Client: The target is a cyclase from Nonomuraea, possibly just one domain of it. The site combines helices, strands and a stretch of loop.
Target sequence: MQRTLIVAKMDAANADAVAALFAKSDASELPHLIGASRRTLFRFHDLYFHLVEAGEDITDGLYKARSTELYKELNTGLSEFISPYDPNWREPKDAMATPFYHWEA
Starting minibinder, our first reference: SLKEIYEELKKIEDPEELIDAALKYIDAILAEGEEELAYEVAYAAVDVYIENSKGLKLYSQWNFYFKLFSKVDELVEKHRELRAQ

Computed backbone of the complex, before any changes:
């Protein structure tokens, strides 16, 4: 199980709109194209947390999916609400948290 | 030079024109075998896009990055194959 955690900023008032965008996208073929198995969105104050779980690292799936209209529609919609946490952002990995501990039962 | 290329790219506001202009520089640089510099030009174009996209939109910047770098990766692979012959 591979986990990707995206951290960014979002006005709390926009959480339902963002959830609706993902709900529409997740009903499409897009999660299969990316290889995503599970998505959970968290909000804490003005912070946005996006946890994606997959069998493999989703980076390659994201690169392959990037030219699809499904991906463009999702990201265009999200761009109205989600801004970078790191002002020095230059690439997607700059929004991804680094794991530093893992435990399983 | 990278600085001269960056100053020319800064004149371009349209994202599609920005990508096309950057790719022209990158293709020529790759023909000279300078892969590291080619990627520096790609990141310079991202910096220009970020400056042009006031209001900092994570997923719009994400889309620009992927669109540009998918084309850069194709050019890099093309030039590597030409050198291997």
């Amino acid at each position: 199980m591979q986990r990707t955690l995206i951290v960014a900023k979002m006005d709390a008032a926009n959480a339902d709109a963002v959830a609706a965008l993902f709900a529409k996208s997740d009903a499409s073929e897009l999660p299969h194209l990316i290889g995503a198995s599970r998505r959970t969105l968290f909000r804490f104050h003005d912070l946005y947390f996006h946890l994606v779980e997959a069998g493999e690292d989703i980076t390659d799936g994201l690169y392959k999916a990037r030219s699809t209209e499904l991906y463009k529609e999702l990201n265009t919609g999200l761009s109205e609400f989600i801004s970078p946490y790191d002002p020095n952002w230059r690439e997607p990995k700059d929004a991804m948290a680094t794991p530093f501990y893992h435990w399983e039962a | 030079s990278l600085k001269e290329i960056y100053e020319e790219l800064k004149k371009i506001e349209d994202p599609e024109e920005l990508i096309d202009a950057a790719l022209k520089y990158i293709d020529a640089i790759l023909a000279e075998g300078e892969e590291e510099l080619a990627y520096e030009v790609a990141y310079a174009a991202v910096d220009v896009y970020i400056e042009n996209s006031k209001g900092l939109k994570l997923y719009s910047q994400w889309n620009f990055y992927f669109k540009l770098f998918s084309k850069v990766d194709e050019l890099v692979e093309k030039h590597r194959e030409l050198r291997a012959q």

Consultant: Every structure and effect on binding here comes from computation, not experiment.

Client: Are the binder replacements Asp47→Trp and Tyr65→Gln an upgrade or a downgrade?

Consultant: A predicted downgrade, with no reliable pose. In the reference, Asp47 on helix 3 forms a salt bridge with target Arg90, and Tyr65 on helix 4 lies against target Glu91 and Pro92. Losing either the charge or the ring could matter.

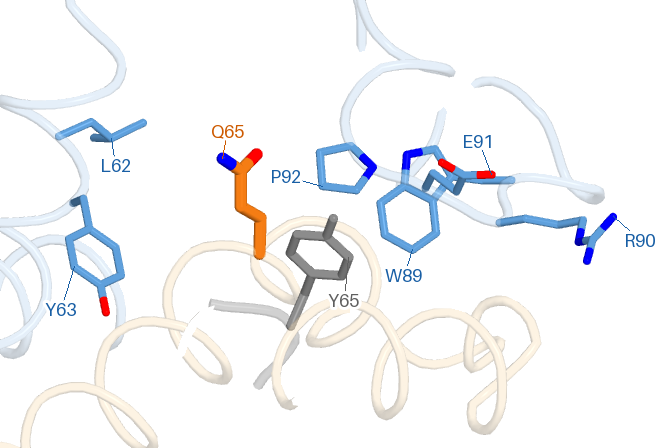
Tyr65→Gln near target Glu91 and Pro92, with the old side chain gray, the new orange and target residues blue. Only one of the repeated predictions is pictured each time, with dashes for its possible hydrogen bonds; the text goes by what most predictions agree on, which may be fewer bonds.

Client: Claim: Tyr43→Asn, Val46→Thr and Trp62→Leu make a better binder. Agree?

Consultant: Disagree; predicted binding is worse and the placement uncertain. Binder Tyr43 and Val46 normally rest on target Arg90, while Trp62 reaches target Ile6, Pro92 and Met96. Smaller or more polar side chains may loosen that packing.

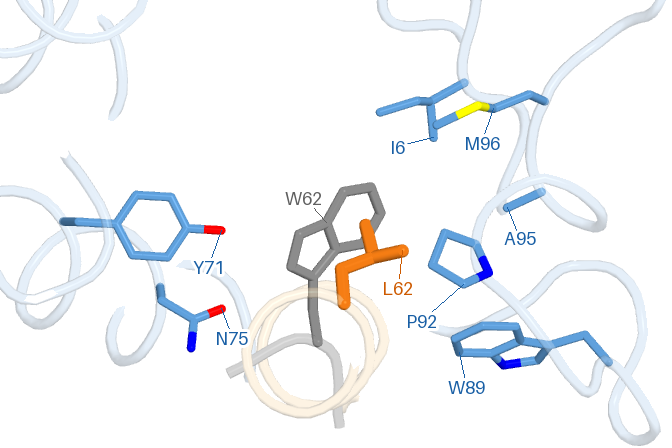
Trp62→Leu amid target Ile6, Tyr71, Pro92 and Met96.

Client: Does Gln61→Asn help or hurt?

Consultant: It helps in the model and becomes the reference. Both amides touch target Trp89 from helix 4, and binder Tyr65 loses its hydrogen bond to target Glu91, so the contacts don't explain the gain.

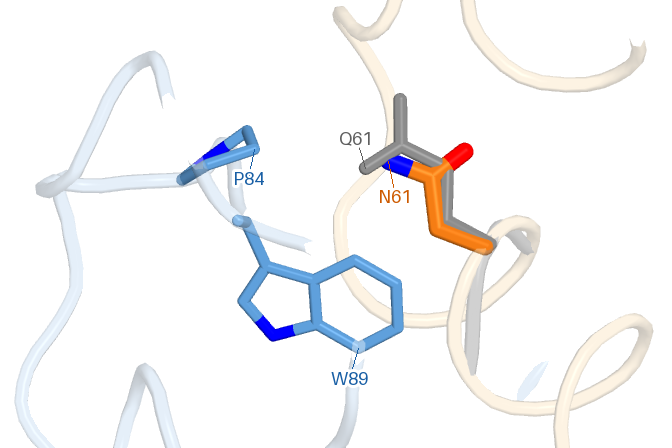
Gln61→Asn beside target Pro84 and Trp89.

Client: Weaker or stronger with Tyr43→Trp and Phe66→Val?

Consultant: Far weaker, by prediction, with no dependable pose. Binder Tyr43 hydrogen-bonds to target Glu91, and Phe66 sits among target Leu62, Arg66, Tyr71 and Pro92. Valine probably fills that space poorly, though the tryptophan may contribute to the loss.

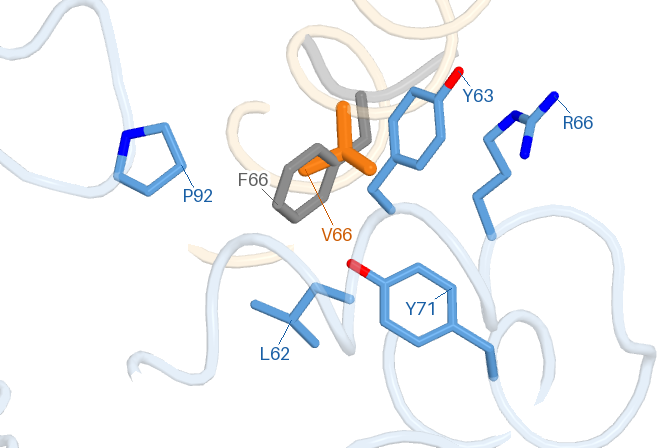
Phe66→Val among target Leu62, Arg66, Tyr71 and Pro92.

Client: Upgrade or downgrade: Leu58→Phe with Tyr65→Asn?

Consultant: A large predicted downgrade, without a trustworthy pose. Binder Leu58 makes a backbone hydrogen bond with target Ile82 and nestles against Ser83, Pro84 and Trp89. Phenylalanine might crowd that loop, while asparagine offers target Pro92 little nonpolar surface.

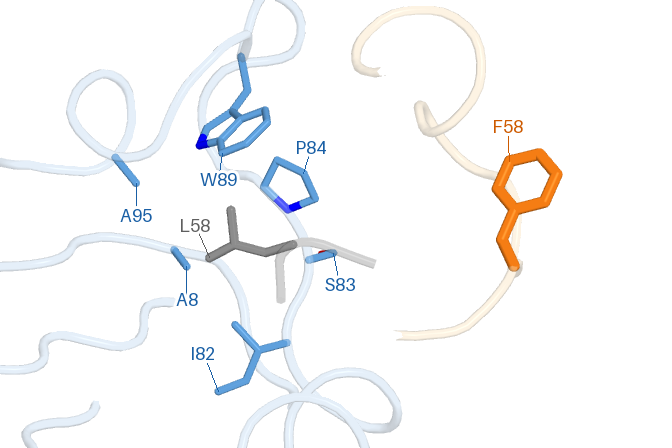
Leu58→Phe, overlaid on the earlier pose, near target Ile82, Pro84 and Trp89.

Client: Suppose I claim Ser60→Tyr, Trp62→Val and Tyr65→Asn improve binding.

Consultant: I disagree; the prediction is far worse and the docking unresolved. A bulky ring replaces a serine that grazes target Ser79, and the binder rings at 62 and 65 that cover target Pro92 disappear. Their effects can't be separated.

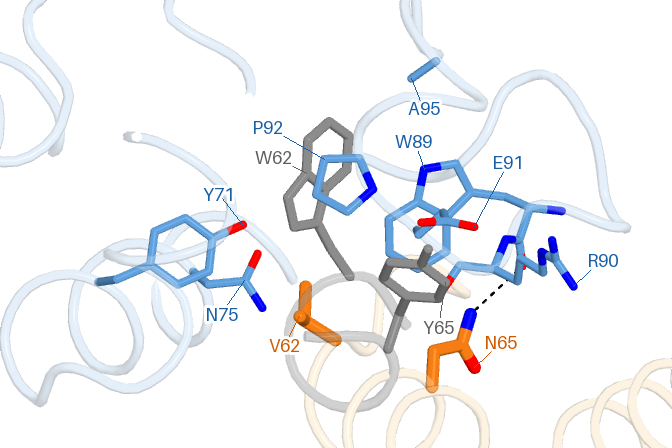
Trp62→Val and Tyr65→Asn around target Trp89, Glu91 and Pro92.

Client: Does Ile50→Leu help or hurt?

Consultant: Neither, in the model, so isoleucine stays. Both similarly sized hydrophobes lean on target Trp89 from helix 3. Elsewhere, binder Glu74 gains a salt bridge to target Arg66, while Trp62 loses its hydrogen bond to target Tyr71.

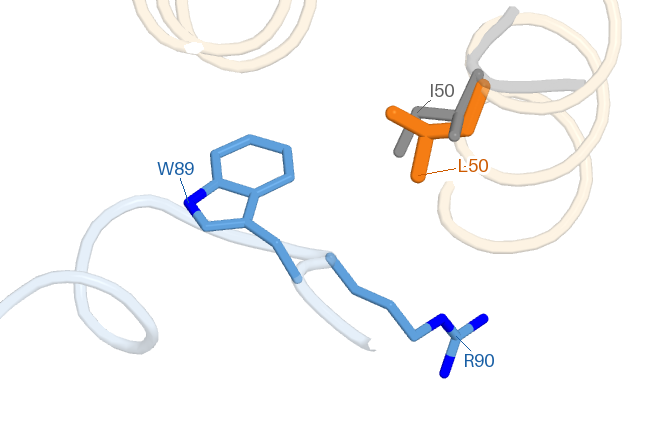
Ile50→Leu beside target Trp89 and Arg90.

Client: Is the binder weaker or stronger with Asp47→Trp and Asn61→Tyr?

Consultant: Predicted to be much weaker, with no settled pose. The charge pairing with target Arg90 goes, and a large ring replaces the compact amide beside target Trp89, where room may be limited.

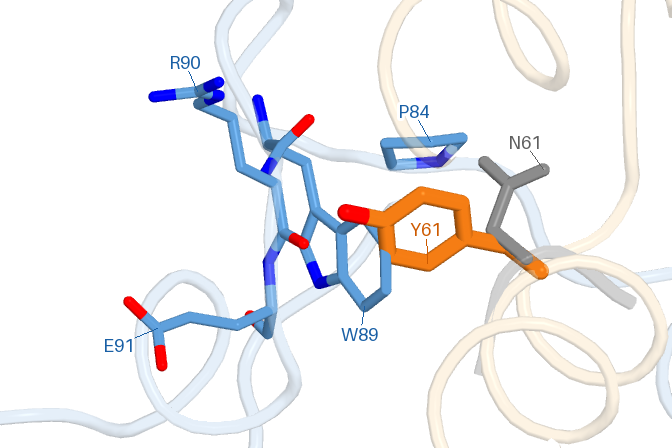
Asn61→Tyr, overlaid on the earlier pose, near target Trp89 and Arg90.

Client: Are Asn61→Thr, Trp62→Met and Ser70→Gly an upgrade or a downgrade?

Consultant: A steep computed downgrade, and the placement is unreliable. The replacements alter the residue on target Trp89, remove the ring reaching target Ile6 and Met96, and delete a hydroxyl bonded to target Arg66. No single cause is isolated.

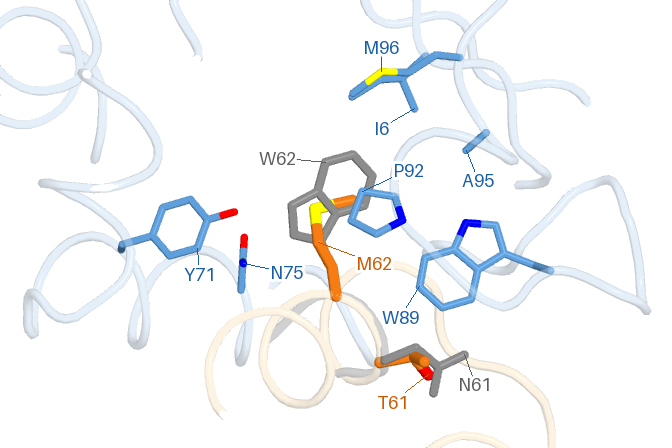
Trp62→Met and Asn61→Thr near target Ile6, Trp89 and Pro92.

Client: Claim: Ala44→Val with Lys67→Asp beats the reference. Agree?

Consultant: Agreed, it is predicted to bind better, and both carry forward. Binder position 44 only brushes target Arg90 either way. Lys67 has no lasting target contact, whereas Asp67 forms a salt bridge with target Lys72. The charge reversal plausibly helps, though valine may share the credit.

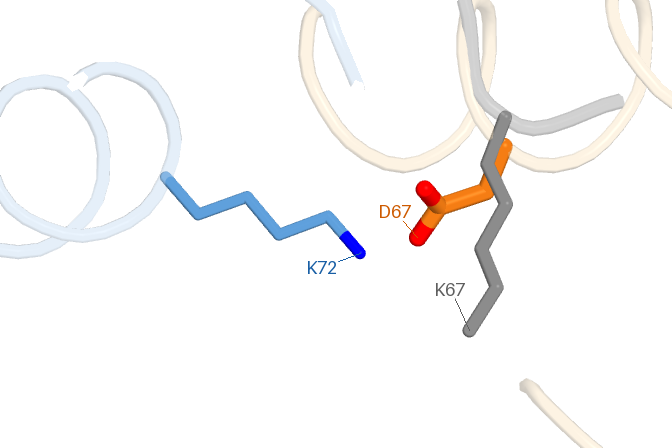
Lys67→Asp next to target Lys72.

Client: Does Asp67→Glu help or hurt?

Consultant: Neither, by prediction, and aspartate stays. The longer glutamate only skims target Lys72, so the bridge itself seems dispensable. Having an acid there instead of lysine may matter more.

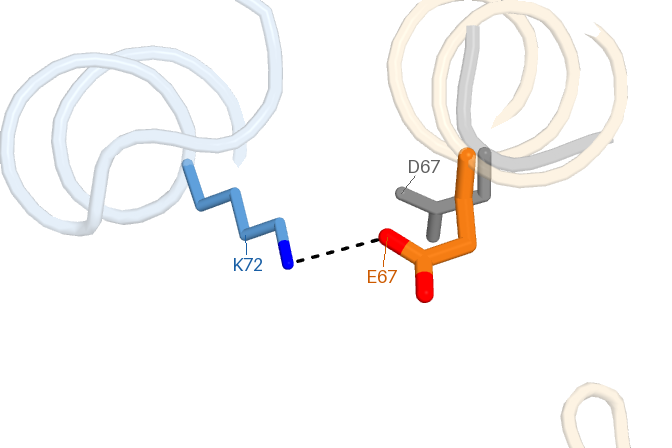
Asp67→Glu next to target Lys72.

Client: Weaker or stronger with Tyr59→Gln?

Consultant: Weaker in the model. Glutamine keeps the helix 4 contacts with target Asn75, Leu78 and Ser79, but loses Ile82 and the hydrogen bond to Tyr48. Binder Lys57 also loses its salt bridge to target Glu80. Tyrosine apparently supplies both nonpolar bulk and a far-reaching hydroxyl.

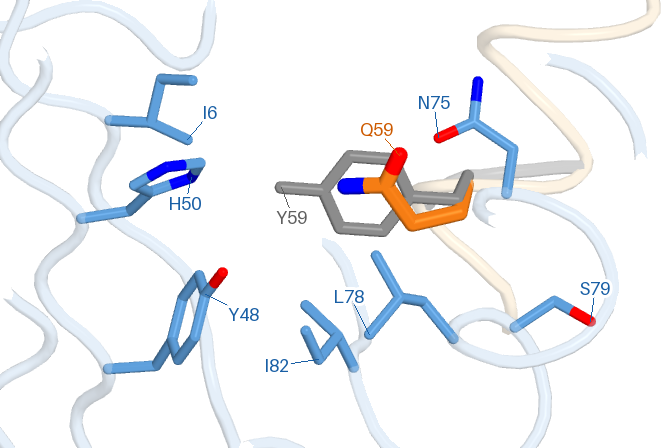
Tyr59→Gln among target Tyr48, Asn75, Leu78 and Ile82.

Client: Upgrade or downgrade: Gly55→Asp, Lys57→Tyr and Tyr65→Asn?

Consultant: A major predicted downgrade, lacking a credible pose. The binder loop loses a flexible glycine near target Pro84 and the lysine paired with target Glu80. The ring on target Pro92 goes too, so blame is unclear.

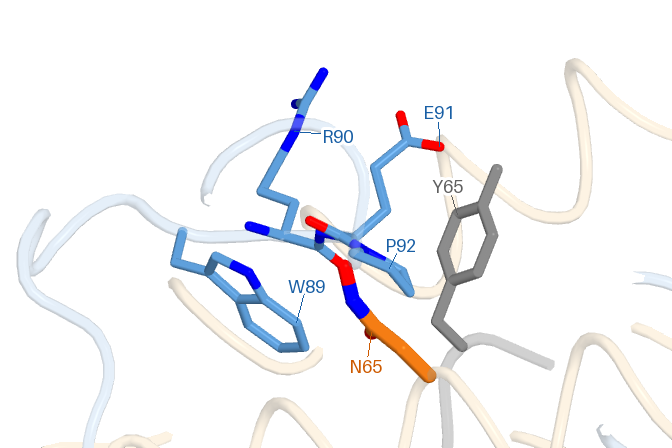
Tyr65→Asn near target Trp89, Glu91 and Pro92.

Client: Say I claim Leu56→Phe with Asn61→Gln binds better.

Consultant: Disagree; it is expected to bind worse. Binder Phe56 presses on target Ser83, which leucine only grazes, and Gln61 adds a hydrogen bond to target Trp89, though Phe66 loses target Tyr71. The new contacts don't pay off, consistent with the earlier preference for Asn61.

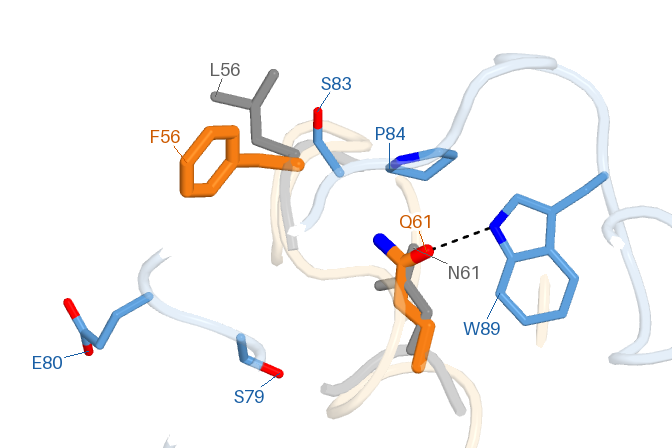
Leu56→Phe and Asn61→Gln near target Ser83, Pro84 and Trp89.

Client: Does Ser60→His help or hurt?

Consultant: It hurts badly in the prediction. Histidine keeps the hydrogen bond to target Ser79 and packs against it, but binder Trp62 loses its bond to target Tyr71, and Phe66 slips off that ring. The extra bulk may shift helix 4.

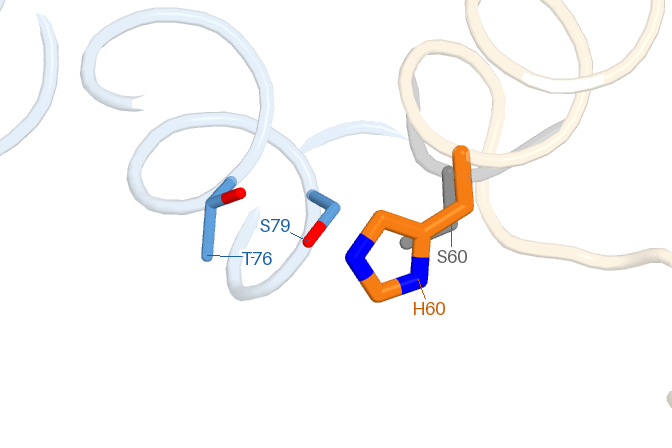
Ser60→His beside target Thr76 and Ser79.

Client: Weaker or stronger with Asn63→Met and Ser70→Gly?

Consultant: Stronger, as modelled, making this the reference. Binder position 63 trades a hydrogen bond with target Asn75 for packing across Tyr71, Asn75 and Thr76. Gly70 scarcely meets target Arg66, which now pairs with binder Glu74. Methionine's broader coverage may help, but neither replacement is tested alone.

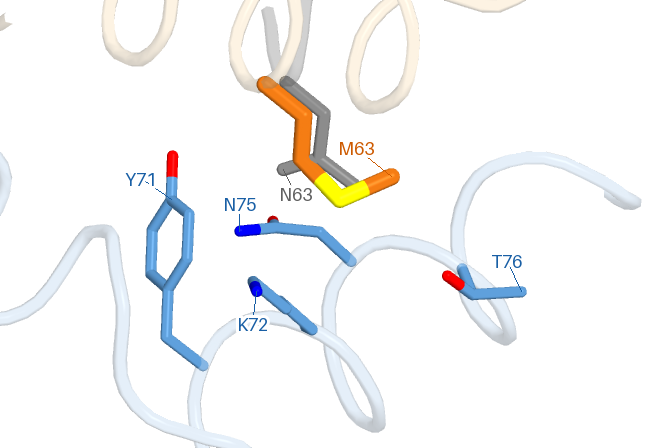
Asn63→Met among target Tyr71, Asn75 and Thr76.

Client: Are Tyr43→Lys, Leu56→Lys and Trp62→Met an upgrade or a downgrade?

Consultant: A predicted upgrade, and all are kept. Binder Lys43 gives up tyrosine's hydrogen bonds to target Arg90 and Glu91, and position 56 remains peripheral. Met62 keeps target Trp89 and Pro92 but loses Ile6, Leu62 and Met96. Binder Leu58 gains target Ala95, and Phe69 gains target Tyr63. The contacts don't clearly explain the improvement, but Met62 and Gly70, both in an earlier losing variant, are evidently tolerated here.

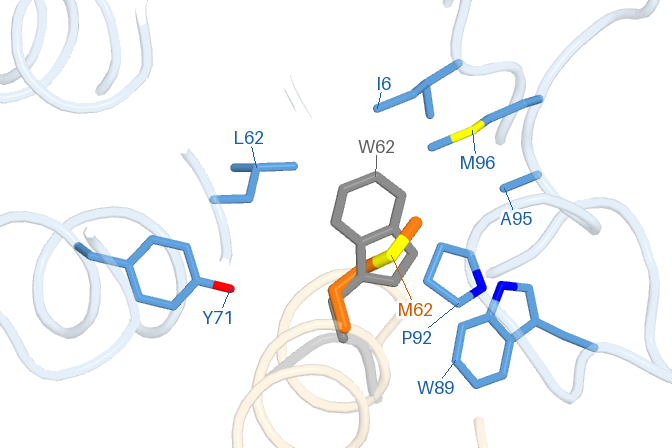
Trp62→Met near target Ile6, Trp89, Pro92 and Met96.

Client: Which design is best overall?

Consultant: That last variant, which has a confidently modelled interface and far better predicted binding than the start. It carries Tyr43→Lys, Ala44→Val, Leu56→Lys, Gln61→Asn, Trp62→Met, Asn63→Met, Lys67→Asp and Ser70→Gly.
Final sequence: SLKEIYEELKKIEDPEELIDAALKYIDAILAEGEEELAYEVAKVAVDVYIENSKGKKLYSNMMFYFDLFGKVDELVEKHRELRAQ

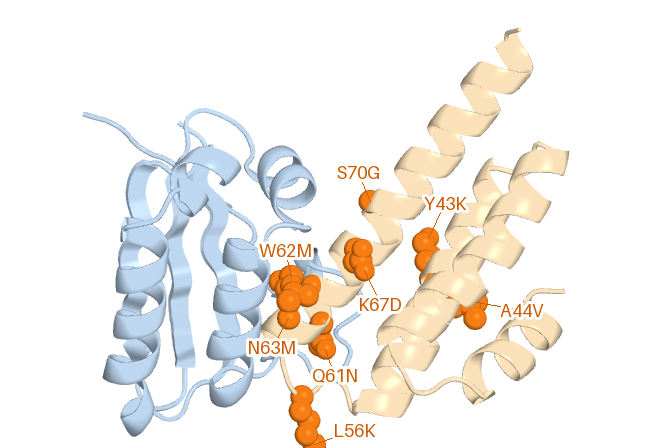
The final complex, with the target pale blue, the binder pale orange and side chains that differ from the start as orange spheres.

Client: What does this target want from a binder?

Consultant: The predictions favor a largely nonpolar face on helix 4: Leu58 against the target loop around Pro84, Met62 and Tyr65 on target Trp89 and Pro92, Met63 across target Tyr71 and Asn75, and Phe66 on target Leu62 and Tyr63. Binder Tyr59 adds a ring whose hydroxyl reaches target Tyr48 and His50, and Val46 and Ile50 cover target Arg90 and Trp89.

Around that face, the favored design offers complementary charges: Asp47 for target Arg90, Glu74 for target Arg66, Lys57 for target Glu80, and an acid at 67 near target Lys72.

The predictions also favor a small serine at binder position 60 and a compact asparagine at 61. They disfavor histidine at 60 and glutamine at 59. Shrinking Tyr65 or Phe66, enlarging Leu58 and removing Asp47's charge also look risky, though those replacements only appear in combinations.